# Fitting a nanobody to an archaeal glutaredoxin

How can one binding surface satisfy greasy side chains, exposed backbone and charged groups at once? That is the problem posed by this site on a glutaredoxin family protein from Candidatus Bathyarchaeota archaeon, whose sequence here may be one domain of the protein. Its loops offer hydrophobic patches beside peptide groups that can form hydrogen bonds, while a neighboring helix carries charges of both signs. The binder is a nanobody, with binding loops CDR1, CDR2 and CDR3 set on a framework.

All structures and binding outcomes here come from computation, not measurement.

Target sequence: METVIVDGTNTKNKVFLYTLSTCGWCKKLRELLSENSVRYEYMELDKATREDQLEAVEELKARKLPVAFPITVINDETVIQGFKKDELVGALGL

Starting nanobody: QVQLQESGGGLVQAGGSLRLSCAASGSISDDDSMGWYRQAPGKQREFVAISYSGFTIYAGSVKGRFTISRDNAKNTVYLQMNSLEPEDTAVYYCNVFKNNEYYWGQGTQVTVSA

A model of the two together, with the target as the first chain:
């Protein structure tokens, strides 16, 4: 499984993103995180192996979420689907 | 608000084919995802396929038999279903993710007889 870590001085939360490389909302999400110096890890699902894609789909199914991107997982607990700026700012304390 | 209308469902014998269509109100762009879900009696709604900017994912149970495609000029997504099995019997729902919001159709019934 290939993921990318984007370093940052704000490590208050563990942040993981499910993204697509061609997704405009995913780009805006990463811009928001970088503008606030948030350390995060992300996967580009369209560049992932088929096995990793299916694993992500099963994870979304287990959480009763549709397959839509971006998805932000905070501290392995809180999930925000889509680029919902006000929710992201609140959840991350930005 | 996006309104979605599915069509093309019906009764088909096992081994047969159907093509589902879903028309969306308003413009659908490359940044919008379109997809299909289904719900069989007594089961949870399950993912079937998604199309986003040339990228597709299929559920393992339908891979190789179903093909999703879209025509953005017509704001329409299609699901070509081949080699249908009785286990494919379900209500099929169109789904669009646009402007960070989900939109769902009312569903179209597909029934596959033995």
């Amino acid at each position: 499984m290939e993921t990318v870590i984007v370093d940052g001085t704000n490590t208050k939360n563990k942040v993981f993103l499910y993204t697509l490389s061609t997704c405009g909302w995913c780009k805006k999400l990463r811009e928001l995180l970088s503008e606030n110096s948030v350390r995060y890890e992300y996967m580009e699902l369209d560049k992932a192996t088929r096995e990793d894609q299916l694993e992500a789909v099963e994870e979304l199914k287990a959480r009763k979420l549709p397959v839509a991107f971006p998805i932000t997982v905070i501290n392995d607990e809180t999930v925000i689907q889509g680029f919902k700026k006000d929710e992201l700012v609140g959840a991350l304390g930005l | 608000q996006v309104q979605l209308q599915e069509s093309g469902g019906g009764l088909v014998q096992a081994g047969g084919s159907l093509r589902l269509s879903c028309a969306a109100s308003g413009s659908i762009s490359d940044d919008d995802s379109m997809g299909w879900y289904r719900q069989a009696p007594g089961k949870q709604r399950e993912f079937v396929a998604i199309s986003y900017s040339g990228f597709t994912i299929y559920a393992g149970s339908v891979k190789g038999r179903f093909t999703i495609s879209r025509d953005n000029a017509k704001n329409t997504v299609y699901l070509q279903m081949n080699s249908l099995e009785p286990e494919d019997t379900a209500v099929y729902y169109c789904n669009v993710f646009k402007n960070n919001e989900y939109y769902w159709g009312q569903g179209t019934q597909v029934t596959v007889s033995a």

Numbering runs sequentially along each chain, without an antibody numbering scheme. Each trial edits the best design so far and is compared with it.

## Trial 1

Q: What happens when CDR3 takes F to Y at position 97, N to G at position 99 and N to P at position 100? F97 packs against target A68 and G82, and N99 grazes target W25. N100 rests on target W25, G82 and F83, hydrogen bonding to the F83 backbone.

A: The result is a far poorer predicted binder, with no reliable placement on the target. Proline cannot donate asparagine's hydrogen bond, but the blame cannot be assigned to one edit.

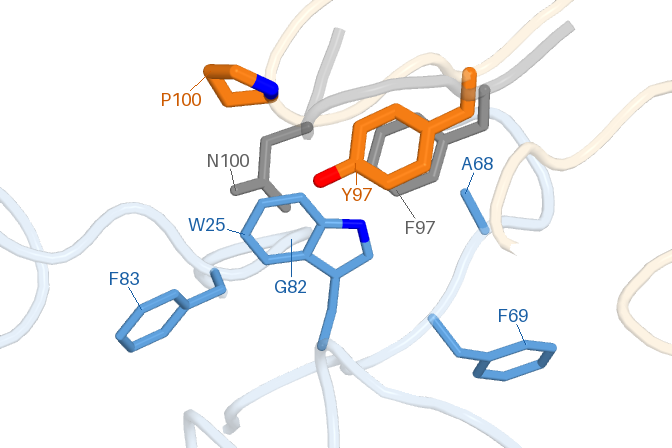
F to Y at position 97 and N to P at position 100 near target W25, A68 and F83, with old side chains gray, new ones orange and target residues blue. Only one of the repeated predictions is pictured each time, with dashes for its possible hydrogen bonds; a bond that most other predictions lack is treated as absent in the text.

## Trial 2

Q: What about I to Q at position 57, in CDR2, with F to Y at position 97? Binder I57 lies against target V57, and F97 against target A68 and G82.

A: The pair is predicted to destabilize the complex greatly, and the binding geometry becomes uncertain. Both edits bring polar groups to nonpolar contacts, a possible cost. The starting design stays.

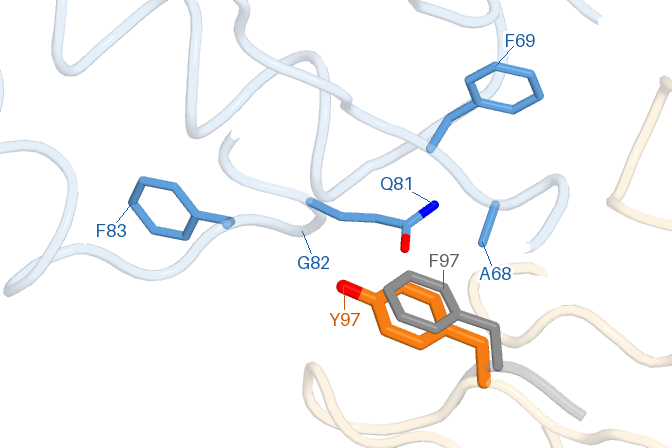
F to Y at position 97, near target A68, Q81 and G82.

## Trial 3

Q: In CDR1, S33 has no lasting contact with the target. What does S to Q at position 33 do?

A: It gives a better predicted binder and is carried forward. Q33 packs against target A68 and F69 and hydrogen bonds to the F69 backbone, probably because its amide reaches farther than serine's hydroxyl. Binder Y52 also gains hydrogen bonds to the backbone of target T22 and C23.

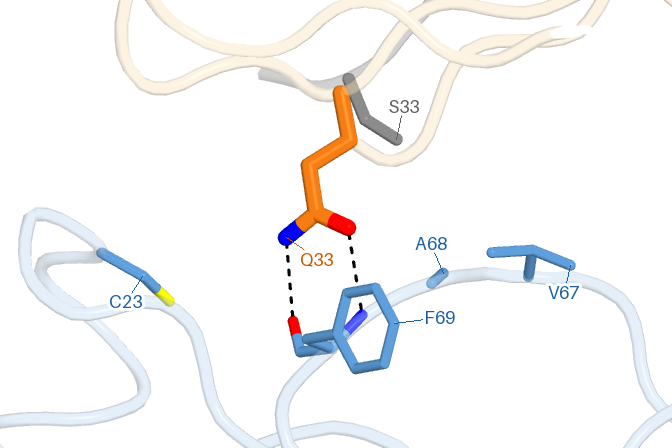
S to Q at position 33, near target A68 and F69.

## Trial 4

Q: How do S to H at position 53, F to H at position 55 and Y to A at position 102 fare? In CDR2, S53 brushes target T22, and F55 contacts target L20, L45, D46 and Q53. In CDR3, Y102 lies on target P66, A68 and Q81, hydrogen bonding to Q81.

A: Together they are predicted to stabilize the complex, and all are kept. H53 still only brushes target T22, H55 packs against target D46, and A102 scarcely reaches target P66. Histidine may suit an acidic neighbor better than phenylalanine does, but the reduced contacts leave the gain unexplained.

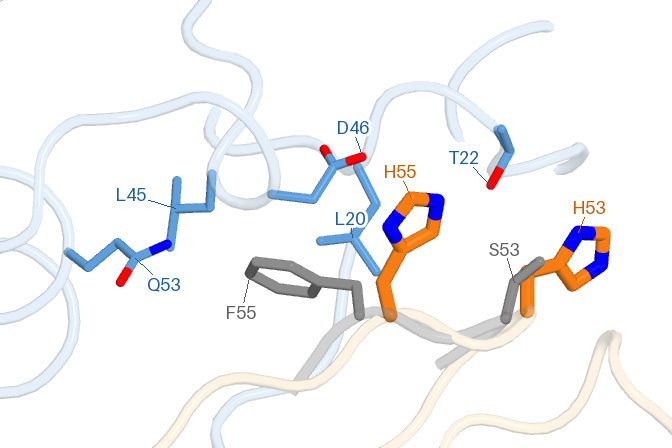
F to H at position 55 and S to H at position 53, near target T22, L45 and D46.

## Trial 5

Q: Binder I57 now packs against target L45 and Q53, while N100 holds target W25, G82 and F83. What follows from I to T at position 57 and N to G at position 100?

A: A much poorer predicted binder follows, with no trustworthy bound arrangement. Threonine offers less nonpolar surface and glycine has no side chain, so either edit could be responsible.

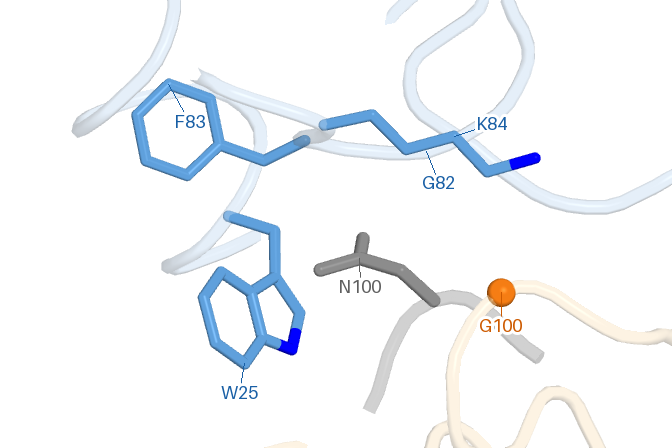
N to G at position 100, near target W25, G82 and F83.

## Trial 6

Q: What does I to V at position 57 do alone, where isoleucine meets target L45 and Q53?

A: It is predicted to destabilize the complex and is dropped. Binder V57 loses target L45 and only skims target Q53. Valine is hydrophobic too, but being a carbon shorter, it apparently lacks the reach.

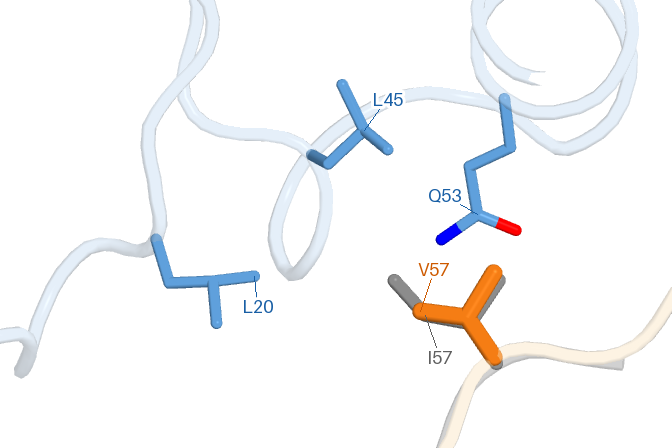
I to V at position 57, near target L45 and Q53.

## Trial 7

Q: And N to G at position 95 with N to F at position 100? In CDR3, N95 makes no steady target contact, while N100 packs around target F83 and bonds to its backbone.

A: This is a far poorer predicted binder, and the model cannot seat it convincingly. Phenylalanine's ring cannot replace the amide's hydrogen bond, and glycine may loosen the base of the loop.

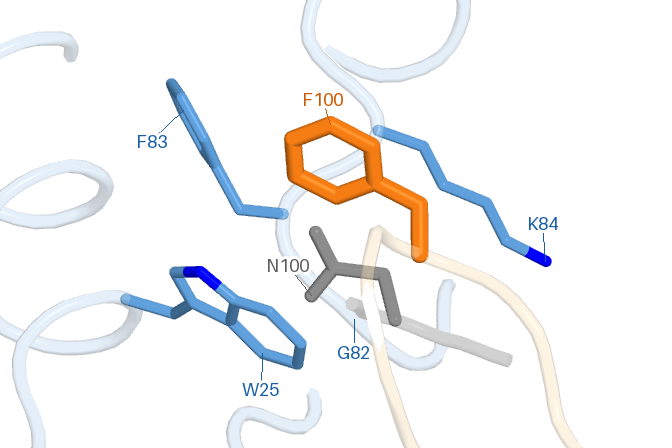
N to F at position 100, near target W25, G82 and F83.

## Trial 8

Q: What comes of Y to Q at position 52 and Y to N at position 58, both in CDR2? Y52 contacts target L20, T22 and C23, bonding to the backbone of the latter two. Y58 has no regular partner on the target.

A: The edits are predicted to stabilize the complex, and both are carried forward. Q52 packs against target L20 and T22 and hydrogen bonds to T22's backbone and side chain, while the N58 backbone bonds to target R50. Binder Q33, I50 and H53 gain packing on target L20, F69 and T22, respectively. The slimmer glutamine may let its neighbors settle closer, though neither edit is tested alone.

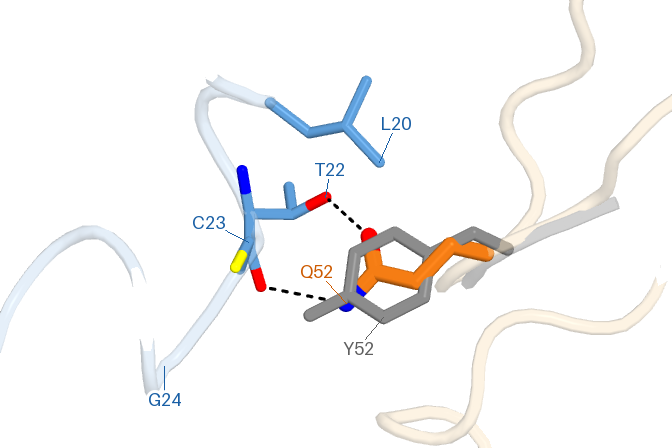
Y to Q at position 52, near target L20, T22 and C23.

## Trial 9

Q: What is the effect of Q to V at position 33 with F to S at position 97? Q33 touches target L20, A68 and F69, bonding to the F69 backbone. F97 covers target A68, Q81 and G82.

A: The complex is predicted to be greatly destabilized. V33 keeps only target A68, and S97 hardly touches target P66 and A68. Binder Q52 trades its bonds to target T22 for one to the F69 backbone. New hydrogen bonds elsewhere apparently cannot make up for shortening these side chains.

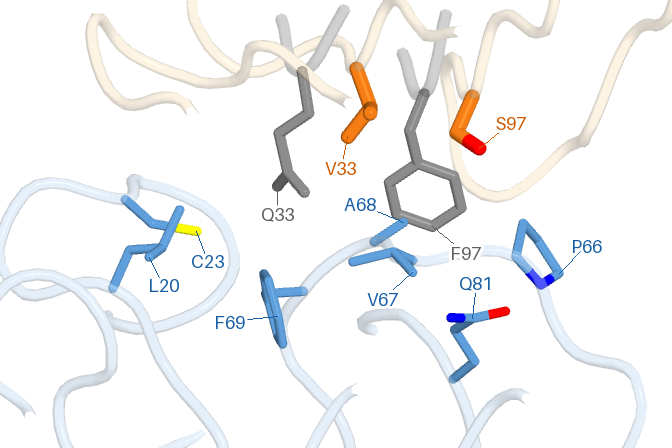
Q to V at position 33 and F to S at position 97, near target L20, A68 and F69.

## Trial 10

Q: What about N to G at position 100 by itself? The asparagine packs against target W25, G82 and F83 and bonds to the F83 backbone.

A: It makes a far poorer predicted binder. G100 only grazes target Q81, G82 and K84. Binder N99 takes over the contacts with W25 and F83, but binder Q33 and Q52 lose some of theirs. In this design, N100 seems to help position the wider interface.

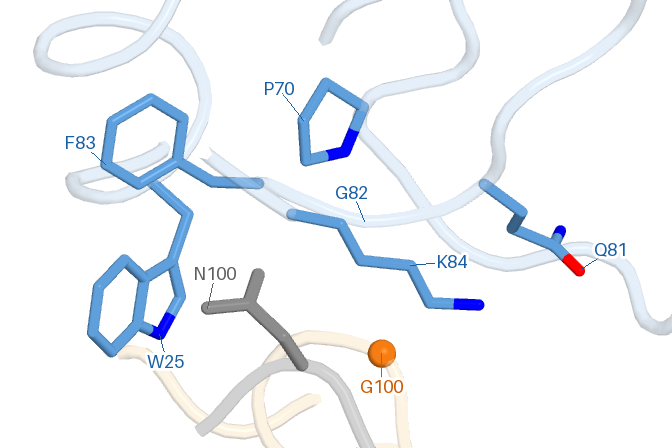
N to G at position 100, near target W25, G82, F83 and K84.

## Trial 11

Q: How does the design respond to I to M at position 57, A to L at position 59 and F to Y at position 97? I57 meets target L45 and Q53, the A59 backbone in CDR2 bonds to target R50, and F97 covers target A68, Q81 and G82.

A: It becomes a poorer predicted binder, so the edits are discarded. M57 adds target F69 and L59 packs against target L54, but Y97 retains only target A68. Framework Y37 also loses target P66. The losses may outweigh the added hydrophobic packing.

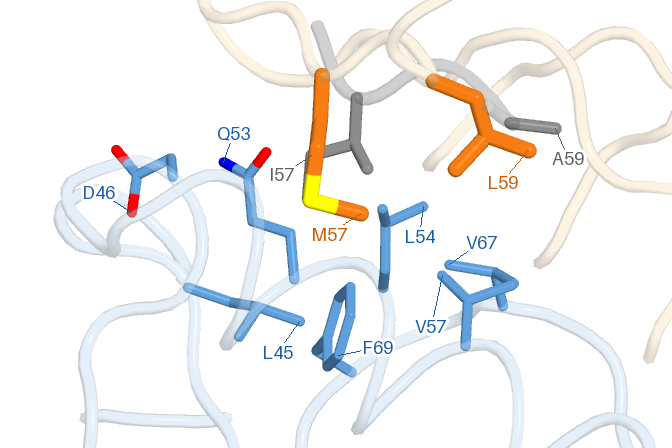
I to M at position 57 and A to L at position 59, near target L45, L54 and F69.

## Trial 12

Q: Q52 hydrogen bonds to target T22, and F97 lies over target A68, Q81 and G82. What do Q to M at position 52 and F to V at position 97 bring?

A: They are predicted to destabilize the complex severely. M52 packs against target L20 and C23 without the bonds to T22, and V97 scarcely meets target A68. Losing either the amide or the broad ring could account for this.

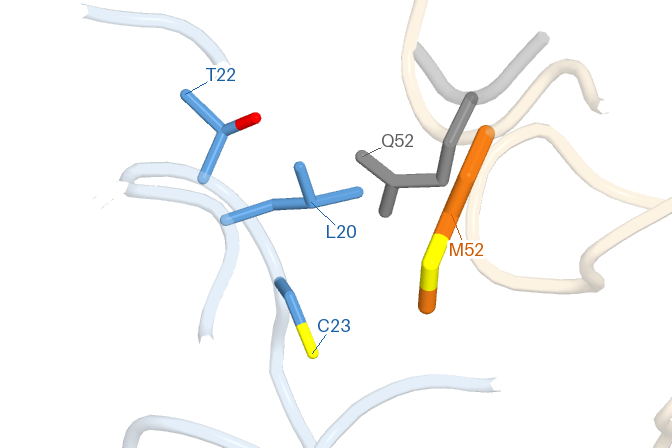
Q to M at position 52, near target L20, T22 and C23.

## Trial 13

Q: What happens with D to S at position 31, N to F at position 58 and F to I at position 97? D31, in CDR1, brushes target T22, the N58 backbone bonds to target R50, and F97 spans target A68, Q81 and G82.

A: The outcome is a much poorer predicted binder. S31 has no steady contact, F58 skims target L54, and I97 keeps only target A68. A branched side chain may be a poor substitute for a flat ring, though the other edits could contribute.

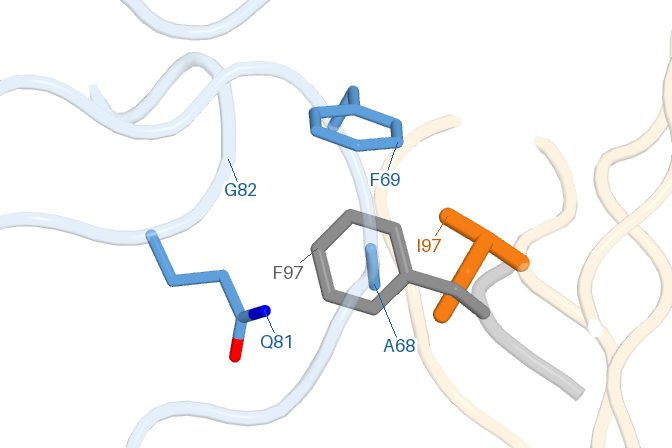
F to I at position 97, near target A68, Q81 and G82.

## Trial 14

Q: And Q to S at position 52 with N to W at position 99? Q52 packs against target L20 and T22 and bonds to T22, while N99 lightly touches target W25.

A: This pair is predicted to destabilize the complex. W99 does pack against target W25, but S52 just grazes target L20, and binder Q33, I50 and I57 lose packing. Serine is probably too short to stand in for glutamine.

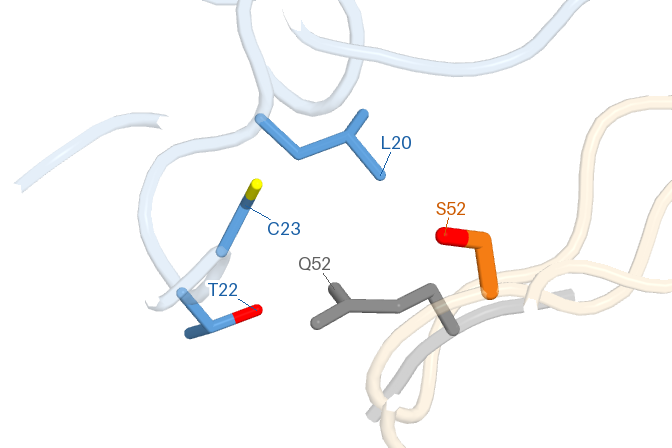
Q to S at position 52, near target L20 and T22.

## Trial 15

Q: What does F to V at position 97 do alone, where the ring covers target A68, Q81 and G82?

A: The predicted destabilization is large. V97 hardly reaches target A68, and binder I50 loses target F69. Glycine leaves the target backbone exposed here, and a broad ring likely covers it better than valine can. This edit could be enough to explain trial 12.

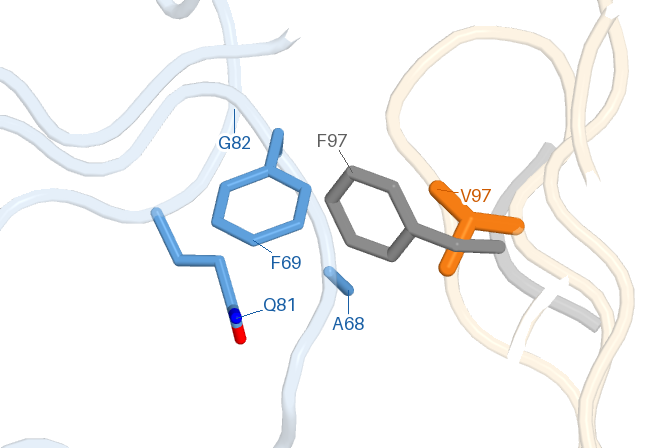
F to V at position 97, near target A68, Q81 and G82.

## Trial 16

Q: What results from H to G at position 53, F to Y at position 97 and N to G at position 100? H53 rests on target T22, F97 on target A68, Q81 and G82, and N100 on target W25, G82 and F83.

A: Predicted stability is about unchanged, and the best design so far stays. The G53 and G100 backbones bond to target T22 and K84, respectively, and Y97 packs against target P66, A68 and Q81. Binder D31 and D32 gain bonds to target G24 and W25, while Q33 shifts its bond from target F69 to V67. This rearrangement may offset the loss of N100, so costly in trial 10.

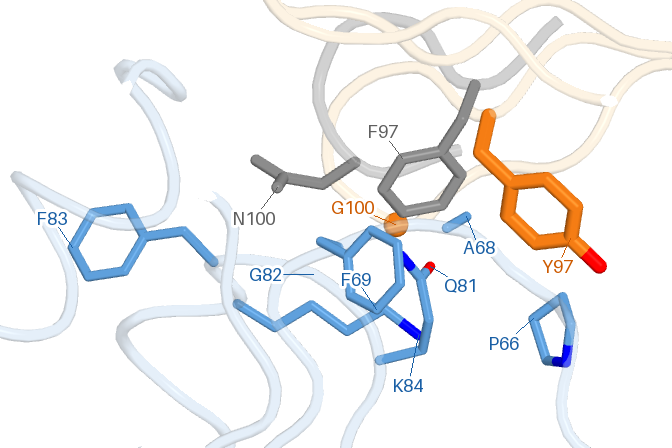
N to G at position 100 and F to Y at position 97, near target A68, Q81 and K84.

## Trial 17

Q: How does F to Y at position 97 fare by itself, adding a hydroxyl to the ring that covers target A68, Q81 and G82?

A: It yields a poorer predicted binder. Y97 keeps target A68 but loses Q81 and G82. The hydroxyl may displace the ring unless the surrounding interface adjusts, as it seems to in trial 16.

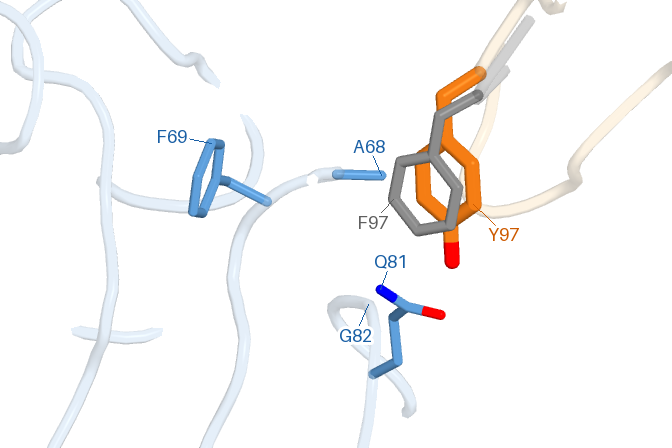
F to Y at position 97, near target A68, Q81 and G82.

## Trial 18

Q: In CDR3, E101 makes no steady target contact. What does E to Q at position 101 do?

A: The complex is predicted to be about as stable as before, and the edit is not kept. Q101 also stays clear of the target, so the charge here probably matters little.

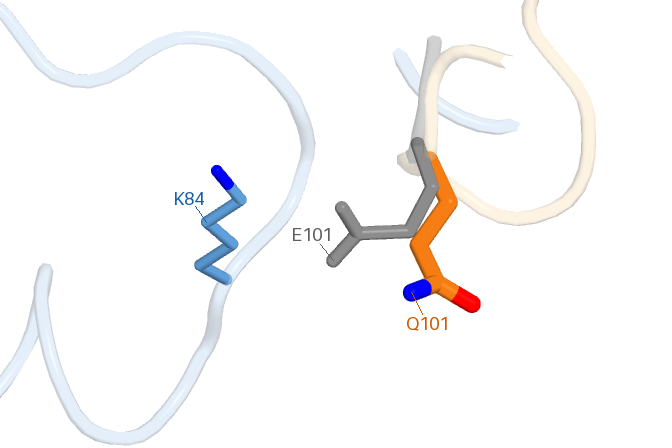
E to Q at position 101, shown with target K84.

## Trial 19

Q: What about A to D at position 59, where the alanine's backbone bonds to target R50?

A: This is a better predicted binder, and the edit is kept. D59 forms a salt bridge with target K61, an attraction that seems to outweigh the like charge of nearby target E58 and the lost bond from binder N58 to target R50. Binder N99 also gains packing on target W25.

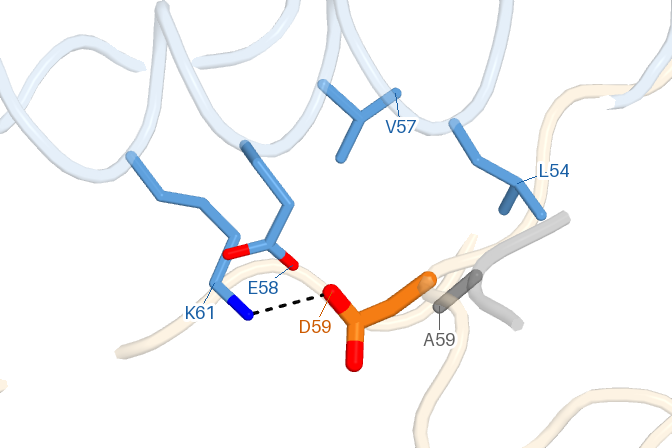
A to D at position 59, near target E58 and K61.

## The best design overall

The design from trial 19 combines the edits of trials 3, 4, 8 and 19. It is a far better predicted binder than the starting nanobody, with a confidently modelled interface.

Final nanobody: QVQLQESGGGLVQAGGSLRLSCAASGSISDDDQMGWYRQAPGKQREFVAISQHGHTINDGSVKGRFTISRDNAKNTVYLQMNSLEPEDTAVYYCNVFKNNEAYWGQGTQVTVSA

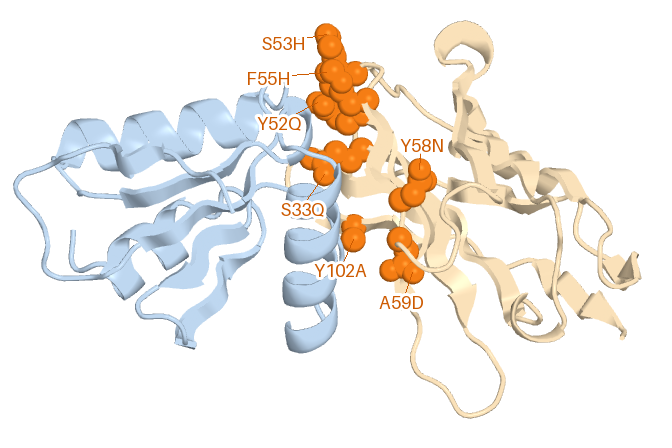
The whole final complex, with the target pale blue, the binder pale orange and side chains that differ from the start as orange spheres.

## What this target wants from a binder

The predictions favor amides that reach the target's loop backbone: binder Q33 for target F69, Q52 for target T22, and N100 for target F83. The evidence for Q52 is less direct, since that position always changes alongside others.

They also favor closely fitted hydrophobic side chains: phenylalanine at binder position 97 over target A68, Q81 and G82, and isoleucine at position 57 against target L45, Q53 and F69. At position 59, they favor aspartate facing target K61. Binder H53 and H55 meet target T22, and H55 also meets D46, though their separate value is unknown. Binder Y37, F47 and I50 pack around target P66 and V67 but are never varied.

The predictions argue against shrinking position 57 or 97, and against replacing Q33 or Q52 with short or nonpolar side chains. Tyrosine at 97 and glycine at 100 are each unfavorable alone, and break even only in a combination that rearranges the interface.